Engineer: Which surface of the target does the binder cover?

Analyst: A mostly helical face of a bacterial MazG-like protein, plus neighboring loops that each carry a tryptophan. All structures and binding outcomes here are computed, not measured.

Engineer: The target sequence is: MAKLDFIQLKERSKQIRKSYHQLEKQHHQTEWTVEEDALAFLTDAGLVGRNIMSQQERWPKTNSKKELEHKLGECVWWLTILADRTEIDIEEATDKFLNKTEQLF

The starting binder, which takes every substitution, is: SFSPRDAADVMEAAVALGFVMESEIAFFALRDFLRGRRTGDEEARRRMRELVEEAIRELEEAIRKYPEPSPIKRRMLRILRRFYRRQIENQ

The predicted pose of the binder on its target:
Amino acid sequence: MAKLDFIQLKERSKQIRKSYHQLEKQHHQTEWTVEEDALAFLTDAGLVGRNIMSQQERWPKTNSKKELEHKLGECVWWLTILADRTEIDIEEATDKFLNKTEQLF
Amino acid sequence: SFSPRDAADVMEAAVALGFVMESEIAFFALRDFLRGRRTGDEEARRRMRELVEEAIRELEEAIRKYPEPSPIKRRMLRILRRFYRRQIENQ
């Protein structure tokens, strides 16, 4: 597999979301709203925090490193989807933030 | 969603429930609770109540069993207790 870049991240993320939409239709479920996508991201962000506490020996949990790896990737996916659904280019947003923040130092 | 206060409560609860419970379980319970709010879905409300009660119990036990100087577990517990009081009990 070629190295992941923002072009591939955006394209692959949209294709995965489209596939989920097809599954939702096959099971007679309504398509998730963008607010529901945001809610899903927030629950995943919470689980990231939980697994970090385990990694820091603050609240042990089995398989926390594997779950953290998975949820970190999933959070990046959710952010990419939320950007797409709100017509924001995630690469440009990231670049803007880094450039502006680097200027503070 | 509803009022800005209700929306804030729900968003904070999403983080806290994902922190304590499995994130997909937390999401679907919250989504069903929110969708059922307009229709009076008693089953979705009951499931949400039970999940929050379980999460509070688990977090209380974690605080007792794994004491720490960090306020993170206590902050999540305050979020869950406030959500329960304002969104579950105050129907």
């Amino acid at each position: 597999m070629a190295k992941l870049d923002f072009i591939q991240l955006k394209e692959r993320s949209k294709q995965i979301r489209k596939s989920y939409h097809q599954l939702e239709k096959q099971h007679h479920q309504t398509e998730w709203t963008v607010e529901e996508d945001a809610l899903a991201f927030l629950t995943d962000a919470g689980l990231v925090g939980r697994n970090i506490m385990s990694q820091q020996e603050r609240w042990p949990k089995t398989n926390s490193k594997k779950e953290l790896e998975h949820k970190l990737g999933e959070c990046v996916w959710w952010l990419t989807i939320l950007a797409d659904r709100t017509e924001i280019d995630i690469e440009e947003a990231t670049d803007k933030f880094l450039n502006k923040t680097e200027q503070l130092f | 969603s509803f009022s800005p206060r209700d929306a804030a409560d729900v968003m904070e609860a999403a983080v806290a429930l994902g922190f304590v419970m499995e994130s997909e379980i937390a999401f679907f319970a919250l989504r069903d609770f929110l969708r059922g709010r307009r229709t009076g879905d008693e089953e979705a409300r009951r499931r949400m109540r039970e999940l929050v009660e379980e999460a509070i119990r688990e977090l209380e036990e974690a605080i007792r069993k794994y004491p720490e100087p960090s306020p993170i577990k206590r902050r999540m517990l305050r979020i869950l207790r406030r959500f329960y009081r304002r969104q579950i009990e105050n129907q």

Round one tries F27L, Y66Q and K73N. Phe27 lies against target Trp32, Glu36, Leu39, Ala40 and Thr43; Tyr66 meets target Trp59 and Pro60; Lys73 meets target Met53, Arg58 and Trp59. Is the predicted effect on affinity positive, negative or null?

Analyst: Strongly negative. Leu27 loses target Glu36 and Thr43, Gln66 leaves Trp59 and Pro60, and Asn73 leaves Met53 and Arg58. Reduced packing probably hurts.

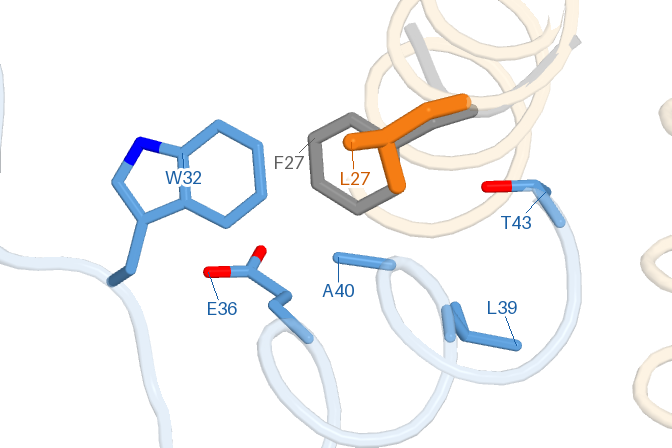
F27L beside target Trp32, Leu39 and Thr43, with the old side chain gray, the new orange and the target blue. The close-ups each come from a single predicted structure, whose polar contacts are dashed; the text goes by what most predictions agree on, which may be fewer bonds.

Engineer: Next are E22D and E68R, both in loops. Glu22 has no steady contact; Glu68 forms a salt bridge with target Arg58. A predicted gain or loss?

Analyst: Seemingly a gain, making this the best design so far. Asp22 sits near the like-charged target Glu67, and Arg68 only grazes Glu57 and Arg58, so the contacts don't explain it.

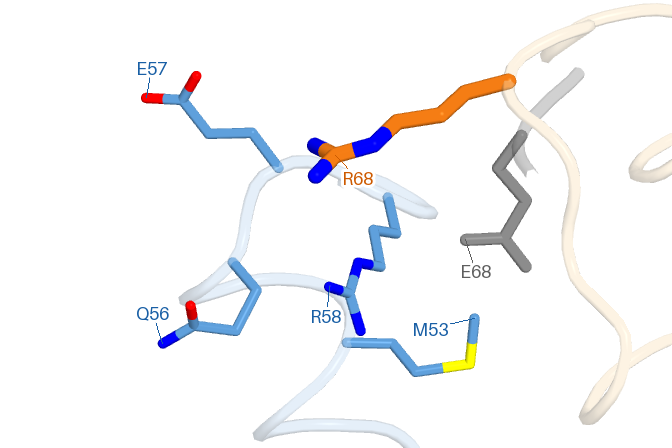
E68R near target Glu57 and Arg58.

Engineer: From there, V20M, D22N and S23E. Val20 grazes target Trp59, and Asp22 neighbors target Glu67. Ser23, on helix 2, hydrogen-bonds to target Asp44 and Lys71, and through backbone to Thr43. True or false: these would cost binding.

Analyst: True; much predicted binding is lost. Met20 reaches target Trp59 and Asn22 has no steady partner. Glu23 pairs with target Lys71 but loses the Thr43 bond and approaches Asp44, Glu67 and Glu74, which probably repel it.

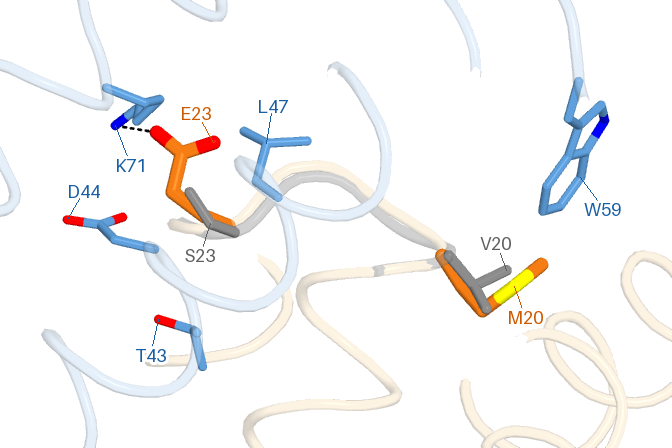
S23E and V20M with target Asp44, Trp59 and Lys71.

Engineer: What about A14L and F27Y? Ala14, on helix 1, touches target Leu39; Phe27 spans target Trp32 to Thr43.

Analyst: The predicted effect is strongly negative. No reliable binding arrangement emerges, so crowding by either larger side chain is only a guess.

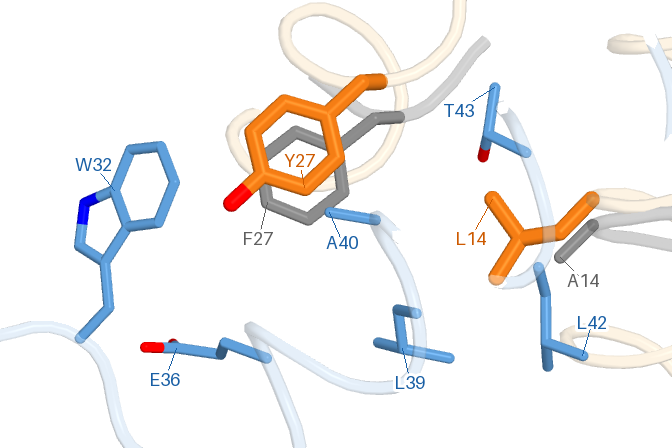
F27Y and A14L around target Trp32, Leu39 and Leu42.

Engineer: Are F19L and R31E a gain or a loss? Phe19 covers target Gly46, Gly49, Arg50, Met53 and Trp59; Arg31 touches target Glu36.

Analyst: A large predicted loss. Leu19 misses target Gly49, Glu31 faces the like-charged Glu36, and binder Arg35 loses its salt bridge there. Poorer filling and repulsion may both contribute.

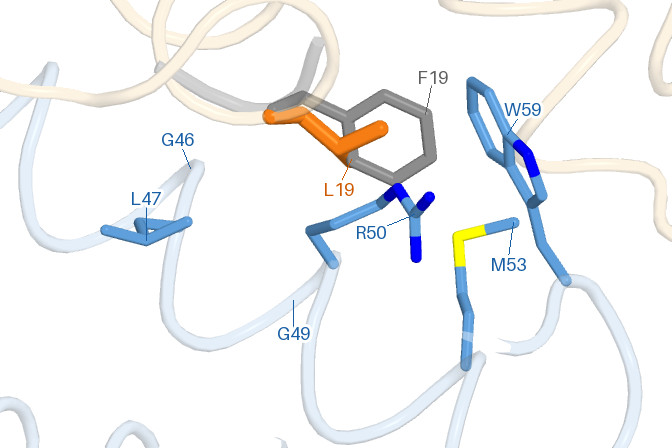
F19L near target Gly46, Gly49 and Trp59.

Engineer: True or false: E58I and K73M would cost binding. Glu58, on helix 3, skims target Trp59. Lys73, on helix 4, touches target Met53 and Trp59 and bonds to Arg58's backbone.

Analyst: False; predicted binding improves, and both carry forward. Ile58 settles against target Trp59, while Met73 keeps the packing without the hydrogen bond. Nonpolar side chains probably suit this tryptophan and methionine patch.

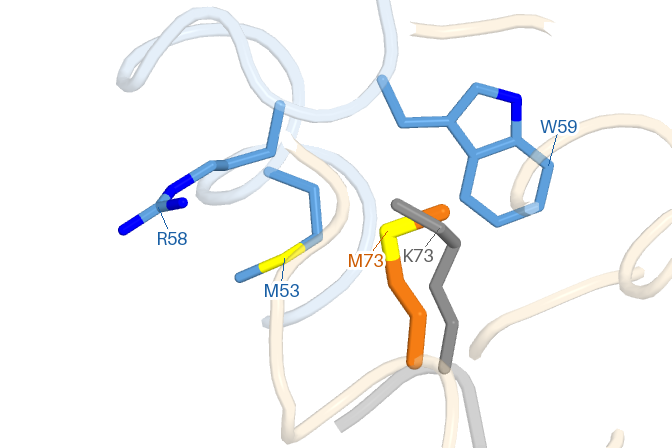
K73M beside target Met53, Arg58 and Trp59.

Engineer: Now S23G, P69D and M73P. Ser23 bonds to target Thr43, Asp44 and Lys71; Pro69 brushes target Arg58; Met73 contacts target Met53 and Trp59. What is the effect?

Analyst: Strongly negative, as modelled. Asp69 reaches target Arg58, but Gly23 loses its bonds and Pro73 leaves Trp59. Glycine and proline may also unsettle their helices.

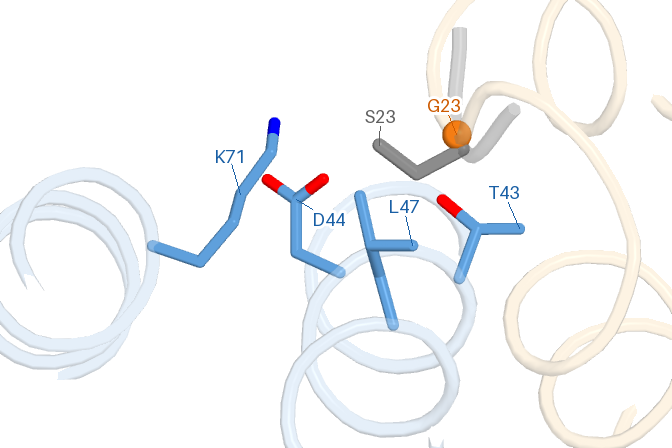
S23G near target Thr43, Asp44 and Lys71.

Engineer: Consider M11A and S23P. Met11 rests on target Leu42; Ser23 has those same bonds. Gain or loss?

Analyst: Seemingly a wash in predicted binding, so neither is kept. Ala11 hardly reaches target Leu42. Pro23 drops the Asp44 and Lys71 bonds but retains the backbone bond to Thr43, which may matter more. The substitutions could also offset each other.

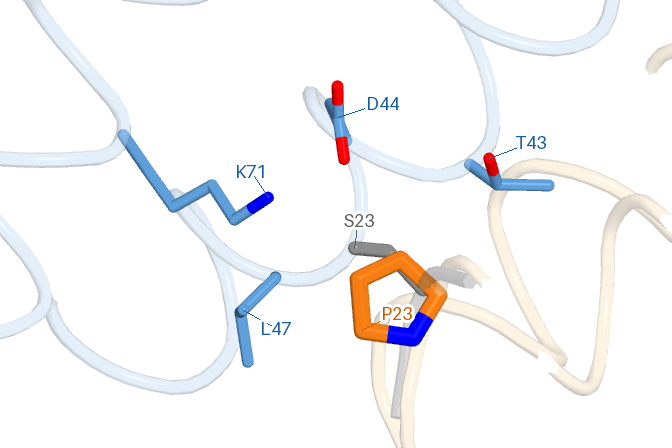
S23P beside target Thr43, Asp44 and Leu47.

Engineer: True or false: F27Q and F28G would cost binding. Both phenylalanines touch target Trp32, and Phe27 extends to Thr43.

Analyst: True; predicted binding falls. Gln27 hydrogen-bonds to target Ala40, Thr43 and Asp44 but leaves Glu36 and Leu39, and Gly28 has no steady contact. The new bonds apparently cannot replace two aromatic rings.

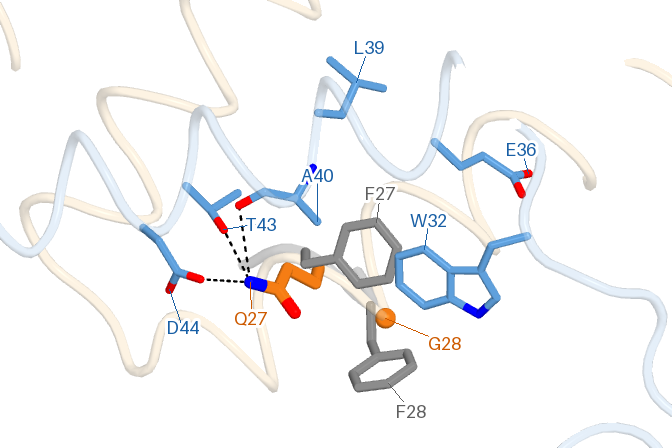
F27Q and F28G near target Trp32, Ala40 and Asp44.

Engineer: What effect do M11I, G18A and R35Q have? Met11 meets target Leu42, Gly18 skims target Thr43, Gly46 and Leu47, and Arg35 pairs with target Glu36.

Analyst: A strongly negative one, by prediction. Ile11 keeps its contact and Gln35 loses the salt bridge. Ala18 presses on the target helix, perhaps displacing binder Ser23, whose backbone bond to target Thr43 disappears.

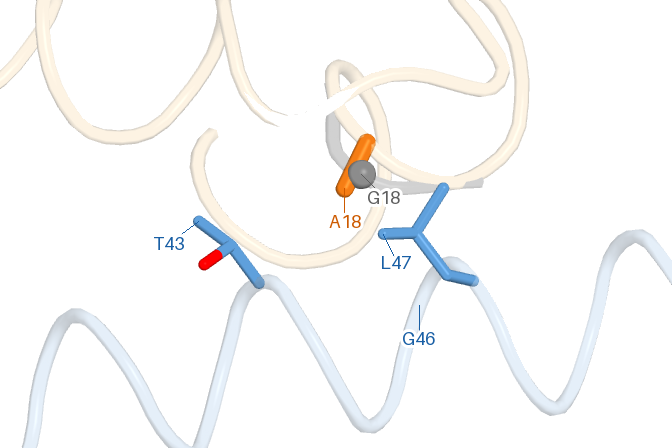
G18A against target Thr43, Gly46 and Leu47.

Engineer: Then V15D and R68H. Val15 contacts target Leu42; Arg68 now makes a backbone hydrogen bond with target Arg58. Gain or loss?

Analyst: A predicted loss. His68 keeps that bond, while Asp15 trades target Leu42 for a bond to Gly46's backbone. Putting charge at a nonpolar contact is the likelier cost.

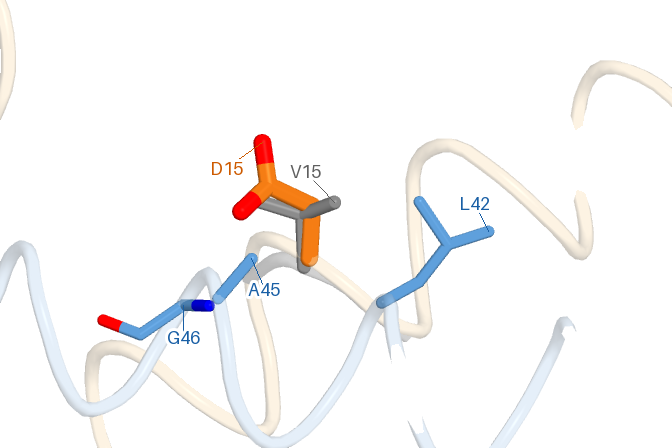
V15D near target Leu42 and Gly46.

Engineer: True or false: F27L and I58W would cost binding. Phe27 spans target Trp32 to Thr43, and Ile58 touches target Trp59.

Analyst: True; modelled binding weakens. Leu27 again misses target Glu36 and Thr43, and Trp58 only skims Trp59 despite its bulk. Both probably fit less well.

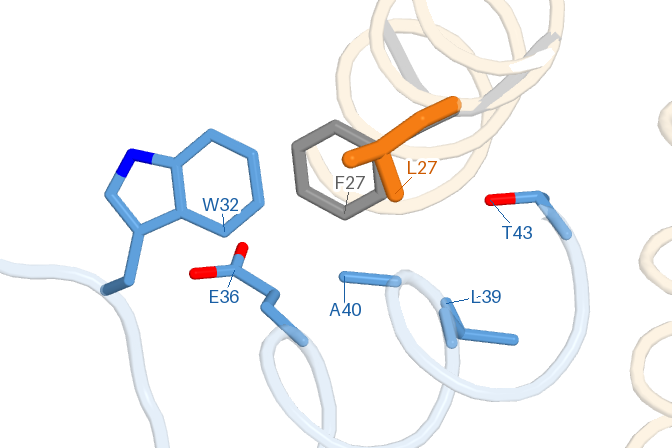
F27L with target Trp32, Glu36 and Thr43.

Engineer: Next, M11A, R35H and I72V. Met11 touches target Leu42, Arg35 pairs with target Glu36, and Ile72 grazes target Met53. Positive, negative or null?

Analyst: Positive in the prediction, giving a new best design so far. Ala11 recedes and His35 has no steady partner, while Val72 meets target Met53 and binder Ala14 shifts from target Leu39 to Leu42. Smaller residues may seat better, but none earns individual credit.

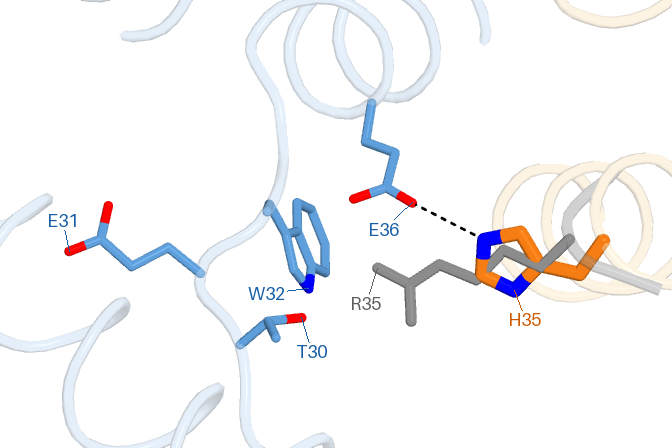
R35H near target Trp32 and Glu36.

Engineer: Are A11T and S23Q a gain or a loss? Ala11 brushes target Leu42; Ser23 bonds to target Thr43, Asp44 and Lys71.

Analyst: A large computed loss. Thr11 reaches target Leu42. Gln23 bonds to Thr43 but loses the backbone bond and the other two, suggesting it is too long here.

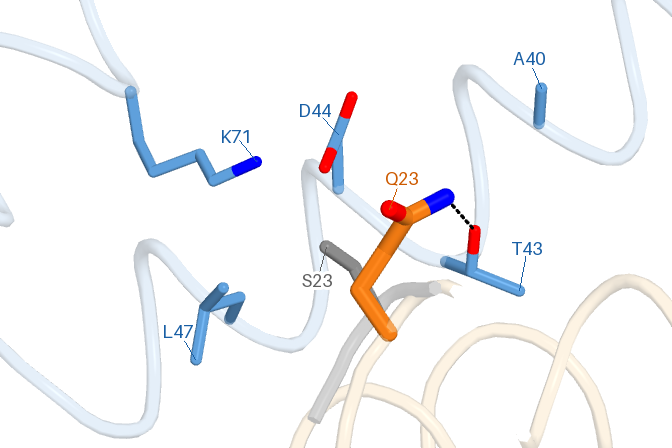
S23Q near target Thr43, Asp44 and Lys71.

Engineer: True or false: F19L, D22F and V72Y would cost binding. Phe19 covers target Gly46 through Trp59, Asp22 neighbors target Glu67, and Val72 touches target Met53.

Analyst: True; predicted binding drops sharply. Phe22 finds target Leu47, but Tyr72 hardly touches Met53 and Leu19 again misses Gly49. Leucine may be too small to cover that glycine-lined patch.

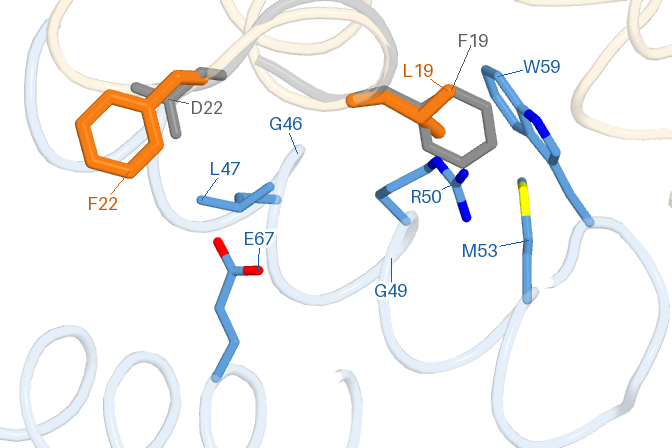
F19L and D22F around target Leu47, Gly49 and Glu67.

Engineer: What is the effect of G18Y, I58L and R68V? Gly18 skims target Thr43, Gly46 and Leu47; Ile58 touches target Trp59; Arg68 bonds to target Arg58.

Analyst: Strongly negative, as predicted. Val68 keeps its bond, Leu58 only grazes target Trp59, and Tyr18 presses on Thr43 and Leu47. As with Ala18, binder Ser23 loses its backbone bond, suggesting little room at position 18.

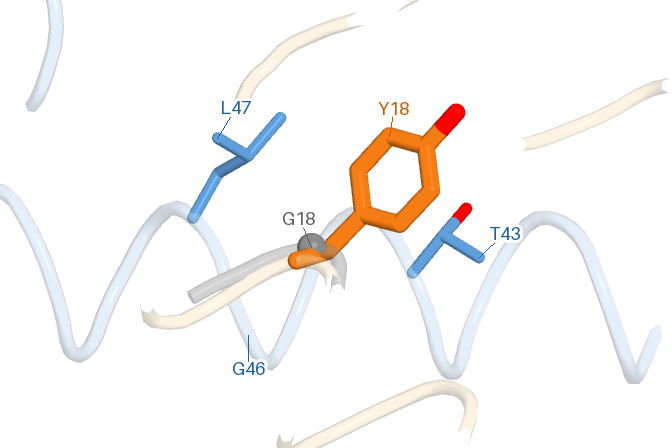
G18Y beside target Thr43, Gly46 and Leu47.

Engineer: And S23A with M73K? Ser23 holds its three bonds; Met73 touches target Met53, Arg58 and Trp59. Gain or loss?

Analyst: A large predicted loss. Ala23 touches target Thr43 and Leu47 without hydrogen bonds. Lys73 regains its bond to target Arg58, but binder Arg68 loses its own. The missing bonds and restored charge could both contribute.

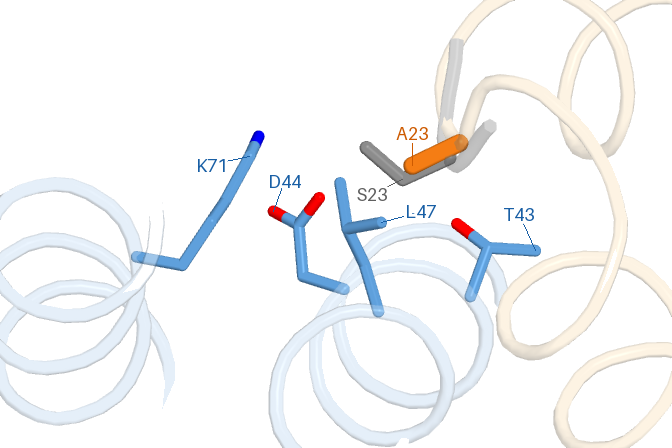
S23A near target Thr43, Asp44 and Lys71.

Engineer: Which design is best overall?

Analyst: Round thirteen's, carrying M11A, E22D, R35H, E58I, E68R, I72V and K73M. It has a confidently modelled interface and far better predicted binding than the start.

Its sequence is: SFSPRDAADVAEAAVALGFVMDSEIAFFALRDFLHGRRTGDEEARRRMRELVEEAIRILEEAIRKYPRPSPVMRRMLRILRRFYRRQIENQ

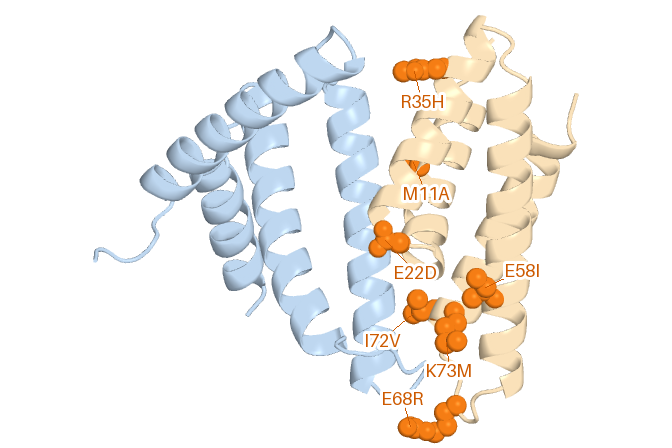
The final complex, with the target pale blue, the binder pale orange and changed side chains as orange spheres.

Engineer: What does this target want from a binder?

Analyst: Substitutions came in groups, so single-position lessons are inferences. The predictions favor Phe19 over target Gly46 and Gly49, Phe27 and Phe28 at target Trp32, and nonpolar Val15 at target Leu42. Target Met53 and Trp59 suit a hydrophobic rim of binder Ile58, Tyr66, Val72 and Met73. They also favor glycine at binder position 18 and serine at 23, with proline possibly tolerated there, preserving the backbone bond to target Thr43.

They disfavor shrinking those phenylalanines, adding bulk at binder position 18, placing long side chains at 23, and introducing acidic residues beside target Glu36, Leu42 or Asp44.